User: What is the starting design, and how does it sit on its target?

Target: MSLRKQTPSDFLKQIIGRPVVVKLNSGVDYRGVLACLDGYMNIAIEQTEEYVNGQLKNKYGDAFLRGNNVLYISTQKRKV

Starting nanobody: QVKLQESGGGLVQPGESLTLSCAVSVRLSTIYIAGWYRQAPGKQREMVASIDDDGRITYLDSVKGRFTVSRDNTKNTVKLQMNSLKPEDTAIYYCNAFHLSGGVISNYWGQGTQVTVSS

The two are predicted to dock like this:
């Protein structure tokens, strides 16, 4: 069923399993597949890559990010 | 561009109550999750209570049963009712919200409001 208006929770449910960029307050980007998000806004990401100043710095399998450190979450690959 | 404005902080005696209110400059229907964090001097900021757009609520263990978070979509406010306050609850309380716009969920913070519970 397709609704034209989506709640923010509907949006998040639809992007589970899809590539996301999570930017932290520190300016670091984490790119990976969104696995889950909890009520503390903690974010689990799979196949995770860490970018600093547009440069790949580390690769992780699974990563767990604290929500209070998150600046934004986006599905767009071009945002670093 | 989302603005969050806290009110209701102050100085109280142990056992008393306060209601914190957070005015949100956008419709709450665009807010995924909102709530309250607090930070005491020399301590890390900690999540106190959150409520999402489905009504799911999460509390810090030490405030369960004493604090109640709610959101009023009509008034565009998020509230924290704090009962049975203790000196350990003394902190700056920050309103926090994650806003969905244009396929991006962005995190916003208020300025904070001081709550002091005298010892």
């Amino acid at each position: 069923m397709s609704l034209r208006k989506q709640t923010p929770s509907d949006f998040l449910k639809q992007i589970i399993g899809r590539p996301v960029v999570v930017k932290l307050n520190s300016g670091v980007d984490y790119r990976g597949v969104l696995a889950c998000l909890d009520g503390y806004m903690n974010i689990a990401i799979e196949q995770t890559e860490e970018y600093v100043n547009g440069q790949l710095k580390n690769k992780y399998g699974d990563a767990f990010l604290r929500g209070n450190n998150v600046l934004y979450i986006s599905t767009q690959k071009r945002k670093v | 561009q989302v603005k969050l404005q806290e009110s209701g902080g102050g100085l109280v005696q142990p056992g008393e109550s306060l209601t914190l209110s957070c005015a949100v400059s956008v419709r709450l229907s665009t807010i995924y999750i909102a709530g309250w964090y607090r930070q005491a001097p020399g301590k890390q900021r900690e999540m106190v209570a959150s409520i999402d757009d489905d009504g799911r609520i999460t509390y810090l263990d030490s405030v369960k049963g004493r604090f109640t978070v709610s959101r009023d979509n009509t008034k565009n406010t998020v509230k924290l009712q704090m009962n049975s306050l203790k000196p350990e609850d003394t902190a700056i309380y920050y309103c926090n919200a994650f806003h969905l716009s244009g396929g991006v969920i962005s995190n916003y913070w208020g300025q904070g409001t001081q709550v002091t519970v005298s010892s």

Expert: The target is U6 snRNA-associated Sm-like protein LSm6 from Euacanthomorphacea. Structures and outcomes alike are computer predictions, with nothing measured in a lab. Numbering is sequential along each chain, following no antibody scheme.

The nanobody's CDR3 runs alongside a target strand, pairing its backbone with Leu71 and Ile73. CDR1 and CDR3 cover a hydrophobic patch that includes target Pro8, Phe11, Leu12, Leu37 and Met41. CDR2 reaches target Ser9 and the Gly39–Tyr40 loop, while framework residues meet target Tyr40 and Asn68.

User: The first trial puts Ile31Arg and Ile105Lys into the binder. What happens?

Expert: Predicted binding is much weaker, and no reliable complex emerges. Ile31 in CDR1 only grazes target Pro8, but Ile105 in CDR3 rests against target Phe11 and Leu12. A charged lysine plausibly suits that greasy surface poorly, though the two substitutions cannot be separated.

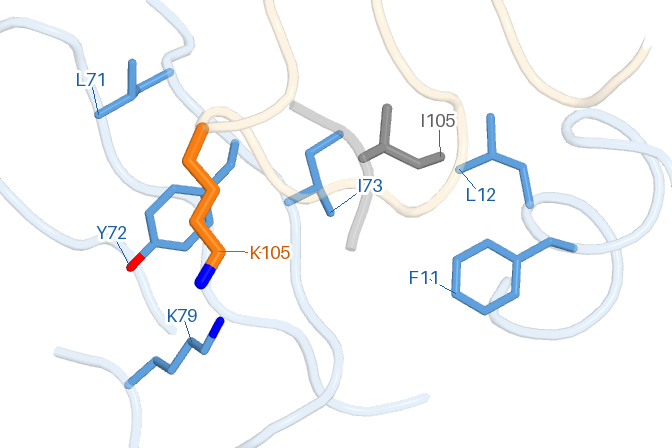
Ile105Lys near target Phe11, Leu12 and Ile73, with the variant overlaid on the earlier pose (old side chain gray, new one orange, target residues blue). The close-ups each come from a single predicted structure, whose polar contacts are dashed; the description keeps to bonds found in a majority of the models.

User: What about Thr30Gly with Tyr32Met, in CDR1?

Expert: This pair outperforms the start in silico and becomes the incumbent, the design to beat. Position 30 skims target Pro8 either way. Met32 keeps the tyrosine's contacts with target Pro8, Leu12 and Leu37 but leaves Ser9, while binder Ile105 loses Leu12. Flexible, nonpolar methionine may fit this patch more comfortably, although this trial alone cannot assign credit.

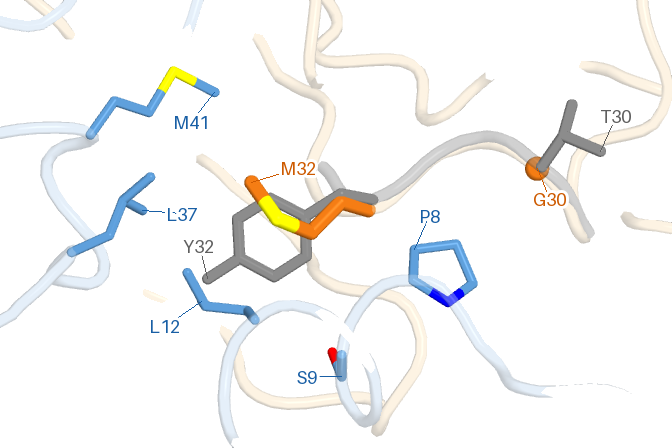
Tyr32Met and Thr30Gly with target Pro8, Ser9, Leu12 and Leu37.

User: And Gly30Glu with Phe98Gln?

Expert: The variant is a far poorer predicted binder, without a dependable docking position. Gly30 is peripheral, whereas Phe98 in CDR3 lies against target Met41, Gly67 and Val70. Replacing that ring with a polar amide is the likelier culprit.

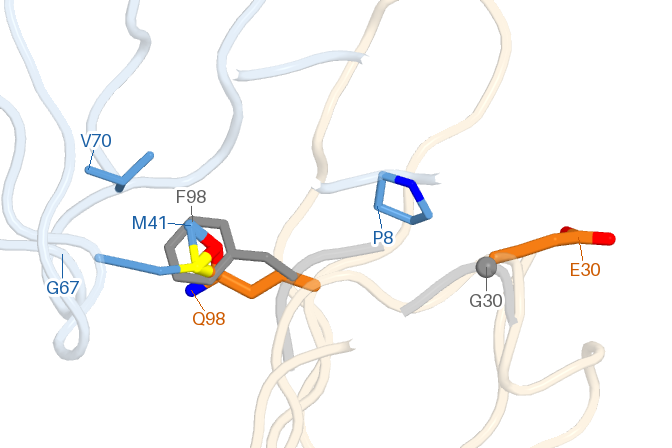
Phe98Gln and Gly30Glu with target Pro8, Met41, Gly67 and Val70.

User: How does Asn96Tyr fare?

Expert: It underperforms severely in silico, leaving the binder's placement uncertain. Asn96, at the base of CDR3, only brushes target Met41. There may be no room for a large ring.

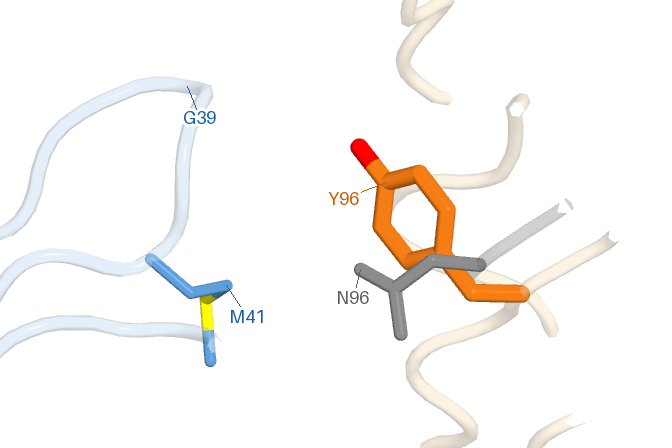
Asn96Tyr beside target Gly39 and Met41.

User: Next come Asp53Leu and Asn107Asp.

Expert: Predicted binding is far weaker, with no trustworthy pose. Asp53 in CDR2 hydrogen-bonds to the side chain and backbone of target Ser9, which leucine's side chain cannot do. Asn107 in CDR3 bonds to the backbone of target Gly67 and Val70, and aspartate lacks its donor group. Either loss could matter.

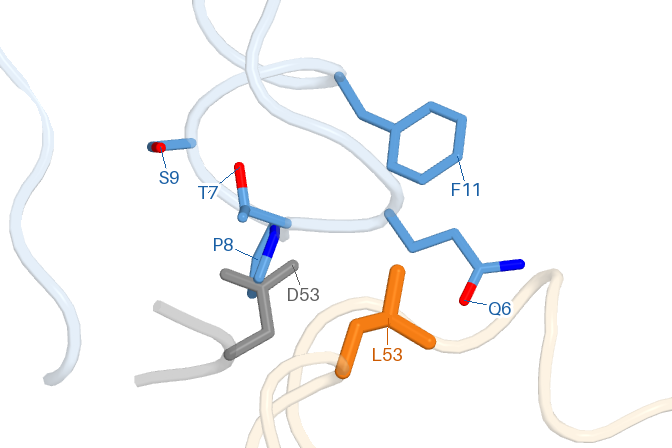
Asp53Leu near target Thr7, Pro8 and Ser9.

User: What do Ile31Ser and Tyr59Arg do?

Expert: They make a much poorer predicted binder. Ser31 and CDR2's Arg59 stay marginal, near target Pro8 and Tyr40 respectively, yet the nanobody repositions. Its Met32 loses target Pro8, Leu12 and Leu37, and its Asp54 approaches the like-charged target Asp10. One of the original residues may support the binding geometry indirectly.

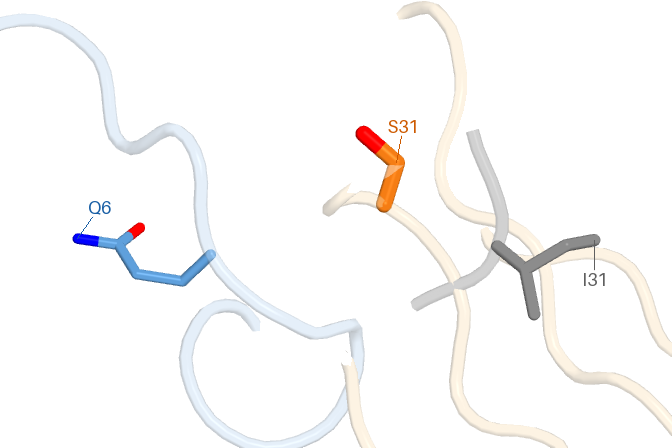
Ile31Ser near target Gln6, with the old binder overlaid on the new pose.

User: What about Phe98Trp?

Expert: It underperforms the incumbent in silico. Tryptophan retains target Met41, Gly67 and Val70 and adds Leu37, Ile43 and Ile73. The wider contact does not explain the decline, though the larger ring may crowd the site.

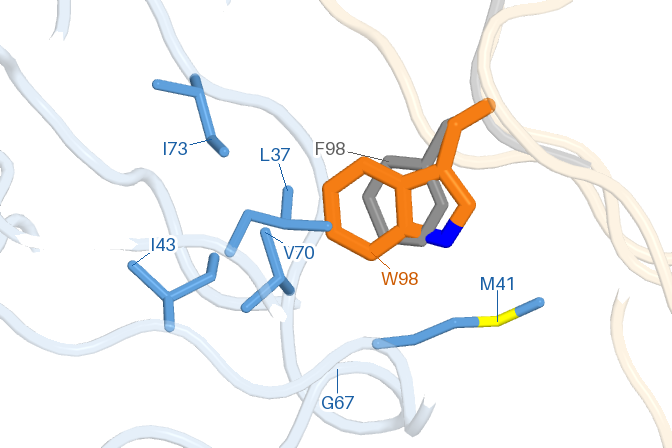
Phe98Trp among target Leu37, Met41, Ile43, Val70 and Ile73.

User: And Ile105Leu with Asn107Phe?

Expert: Predicted binding is much weaker. Both positions keep their backbone pairing, but Leu105 loses target Phe11. Phe107 leans against target Gly67 and Val70 without asparagine's hydrogen bonds to them. Side-chain fit seems to matter even when the strands stay paired.

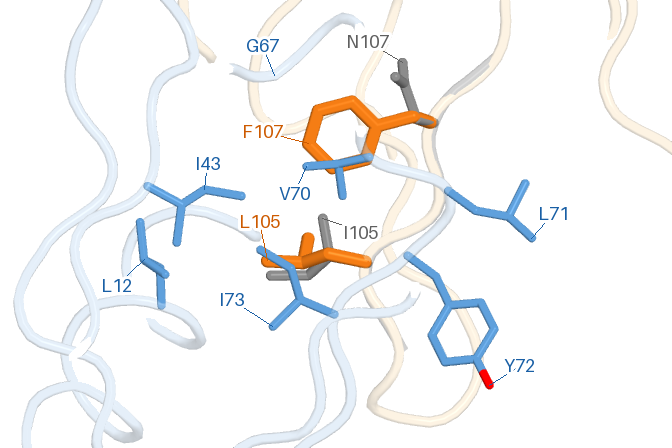
Asn107Phe and Ile105Leu near target Gly67, Val70, Leu71 and Ile73.

User: How about Thr58Phe with Asn107Gln?

Expert: The pair underperforms heavily in silico. Phe58 in CDR2 still covers target Gly39 and Tyr40, and Gln107 keeps the hydrogen bonds, although its side-chain packing against target Leu71 goes. A salt bridge from binder Asp54 to target Lys13 also disappears. These changes offer no clear explanation for so large a drop.

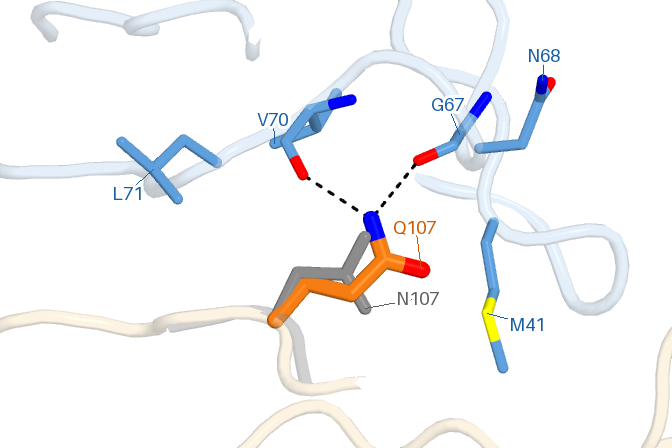
Asn107Gln beside target Gly67, Val70 and Leu71.

User: What does Asp52Thr do?

Expert: Predicted binding is essentially unchanged, so the incumbent stays. Neither residue at this CDR2 position touches the target consistently. Binder Asp54 again loses its salt bridge to target Lys13, suggesting that the bridge is dispensable.

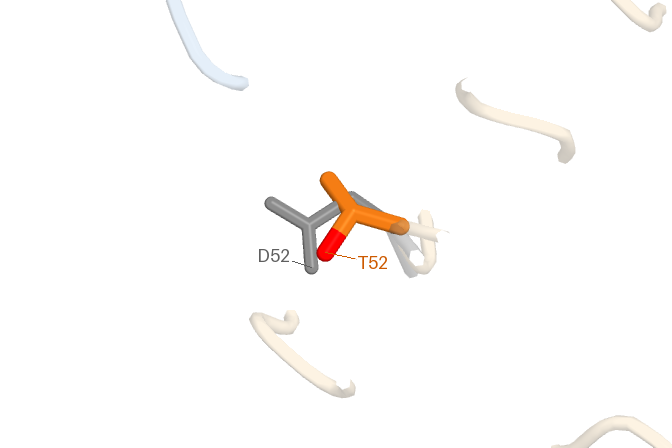
Asp52Thr, with no target residue near enough to draw.

User: And Ile33Phe, in CDR1?

Expert: This is a far poorer predicted binder. Ile33 fits against target Gly39 and Met41, whereas phenylalanine trades Gly39 for Leu37. Binder Tyr37 loses target Met41, and the salt bridge goes. The ring's shape probably suits this spot poorly.

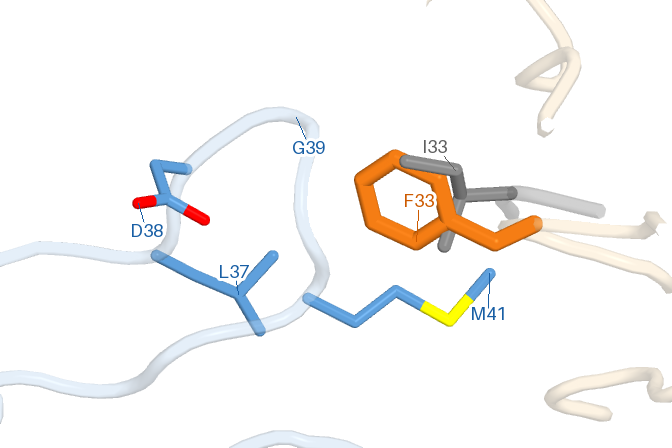
Ile33Phe among target Leu37, Gly39 and Met41.

User: What about Ile33Leu?

Expert: Predicted binding is again much weaker. Leucine keeps target Met41 but misses Gly39. Binder Thr58 also loses Gly39, binder Phe98 loses target Val70, and the salt bridge breaks. Both replacements are hydrophobic, so isoleucine's branching close to the backbone appears to be what fits.

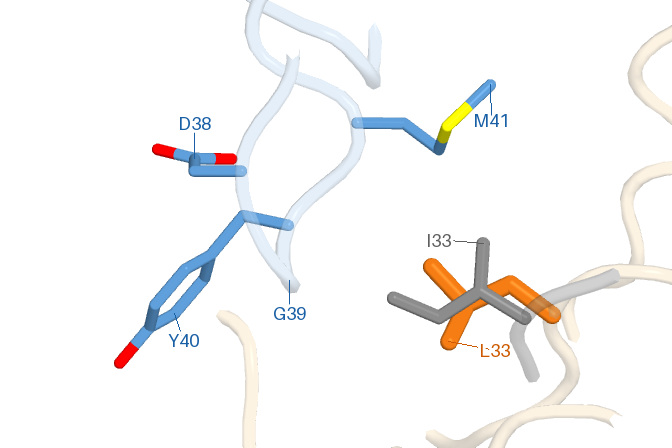
Ile33Leu beside target Gly39 and Met41.

User: How does the neighbouring Ala34Ser fare?

Expert: It is a better predicted binder and becomes the incumbent. Like alanine, serine only grazes target Met41. However, binder Asn96 now settles against Met41, while binder Asn107 loses its packing against target Leu71. The hydroxyl may help indirectly, by adjusting nearby residues.

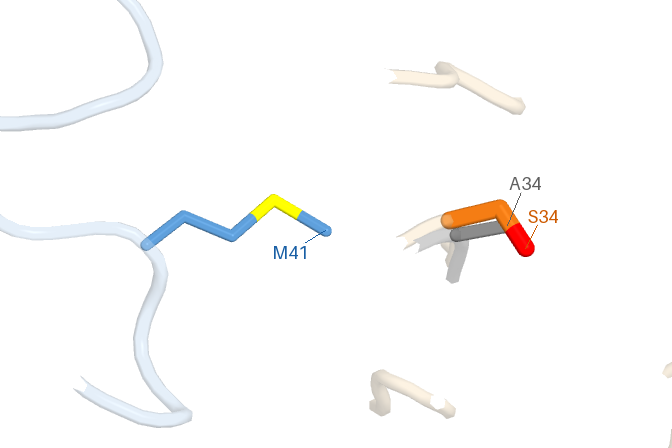
Ala34Ser near target Met41.

User: Next are Tyr59Phe and Phe98Tyr.

Expert: Together they underperform the new incumbent in silico. Position 59 remains at the fringe of target Tyr40. Tyr98 keeps target Met41 and Val70, adds Leu37 and hydrogen-bonds to the Met41 backbone. Those gains leave the decline unexplained. Burying a hydroxyl may be costly, or Phe59 may be responsible.

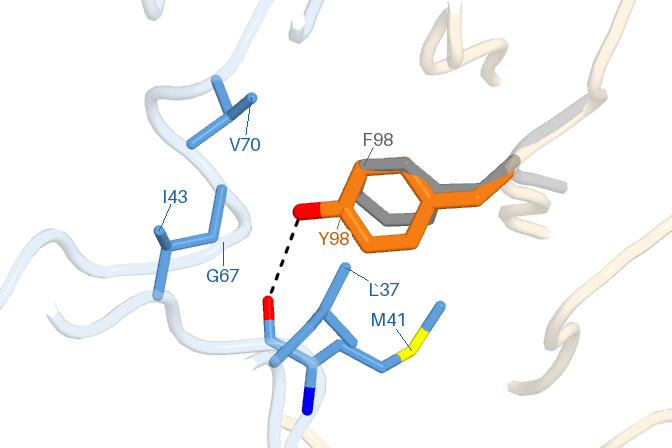
Phe98Tyr among target Leu37, Met41 and Val70.

User: What about Phe98Trp with Gly103Tyr?

Expert: Predicted binding is far weaker. Trp98 adds target Gly67 and Ile73. Tyr103 turns glycine's glancing CDR3 contacts into packing against target Phe11 and hydrogen bonds with Thr75. Yet binder Ile33 and Thr58 both lose target Gly39, and binder Tyr37 loses Met41. Extra bulk in CDR3 may lever the nanobody off that loop.

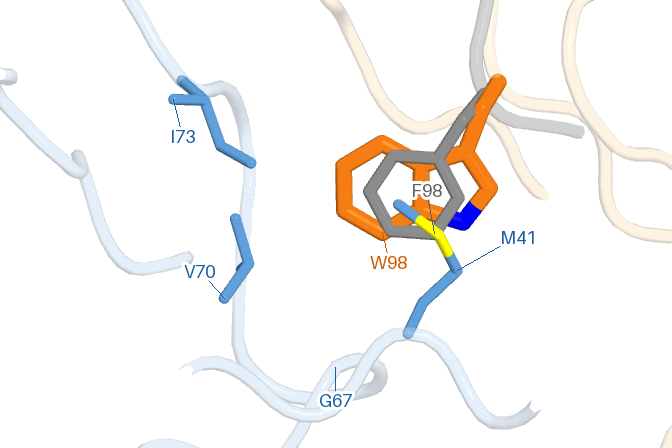
Phe98Trp with target Met41, Gly67, Val70 and Ile73.

User: And Thr58Asn?

Expert: It makes a much poorer predicted binder. Threonine spans target Gly39 and Tyr40, but asparagine holds only Tyr40. Binder Met32 swaps target Leu37 for Met41, which binder Tyr37 and Asn96 both lose. Since the Phe58 variant also fared poorly, threonine's compact, branched shape may matter.

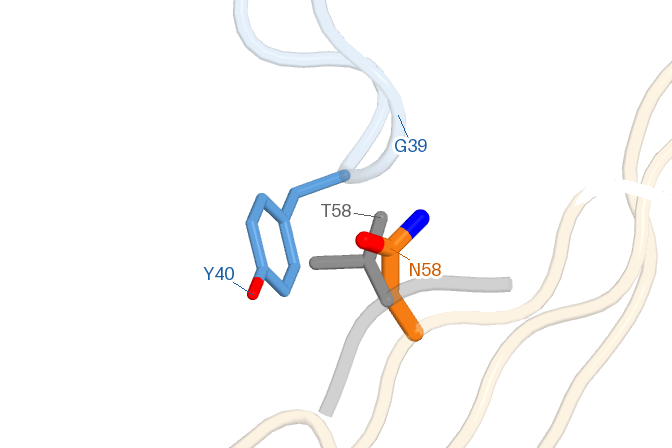
Thr58Asn beside target Gly39 and Tyr40.

User: What happens with Gly30Thr?

Expert: It performs on a par with the incumbent in silico, and Gly30 is kept. Either residue only skims target Pro8. Because this reverses Thr30Gly at no evident cost, Tyr32Met probably supplied that pair's gain.

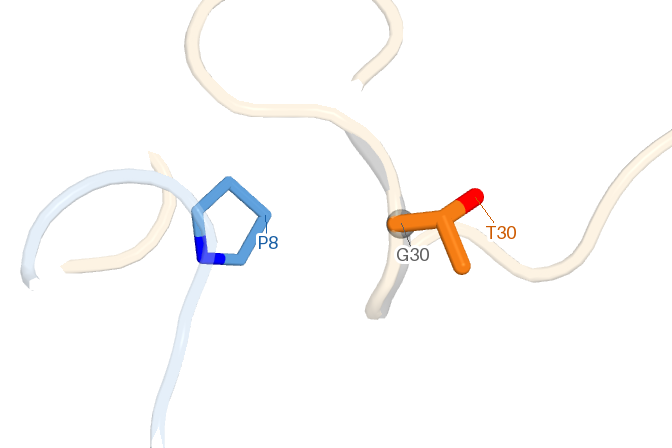
Gly30Thr near target Pro8.

User: And Asp54Glu with Asn107Tyr?

Expert: The variant underperforms by a wide margin in silico. Glu54 keeps the salt bridge to target Lys13 but nears the negative Asp10. Tyr107 spreads over target Met41, Gly67, Val70 and Leu71, forfeiting asparagine's side-chain hydrogen bonds. Binder Phe98 also loses target Val70, and binder Tyr37 loses Asn68. Repulsion and lost bonds could both contribute.

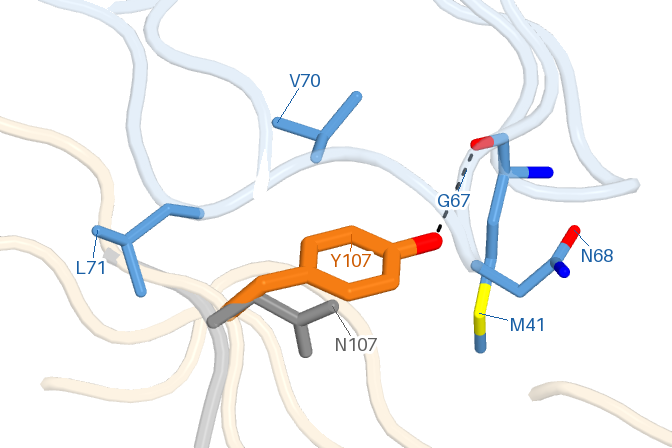
Asn107Tyr among target Met41, Gly67, Val70 and Leu71.

User: Which design comes out best overall?

Expert: The one carrying Thr30Gly, Tyr32Met and Ala34Ser. Its predicted binding is far stronger than the start's, and its interface is modelled with confidence.

Final nanobody: QVKLQESGGGLVQPGESLTLSCAVSVRLSGIMISGWYRQAPGKQREMVASIDDDGRITYLDSVKGRFTVSRDNTKNTVKLQMNSLKPEDTAIYYCNAFHLSGGVISNYWGQGTQVTVSS

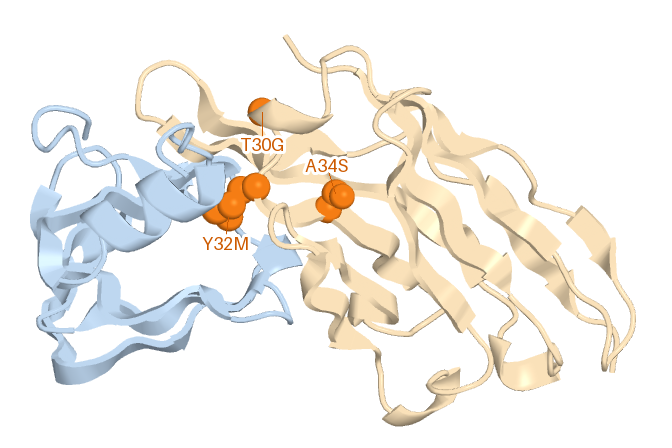
The final complex, with the target pale blue, the binder pale orange and the side chains changed from the start as orange spheres.

User: So what does this target want from a binder?

Expert: The predictions favor closely fitted hydrophobic side chains: binder Met32 against target Pro8, Leu12 and Leu37, Ile33 against Gly39 and Met41, Phe98 against Met41 and Val70, and Ile105 against Phe11. They also favor compact Thr58 on the target's Gly39–Tyr40 loop, and small polar Ser34 and Asn96 near target Met41.

Around that core, the preferred design pairs CDR3 with the backbone of target Leu71 and Ile73. Binder Asp53 hydrogen-bonds to target Ser9, and binder Asn107 to the backbone of target Gly67 and Val70. Every replacement of these two fared poorly, though always alongside another substitution.

The predictions disfavor larger rings at binder positions 33, 96 and 98, and probably charged or polar replacements for Phe98 and Ile105. Extra contacts alone are a poor guide, and even swapping Ile33 for its isomer leucine is costly in silico.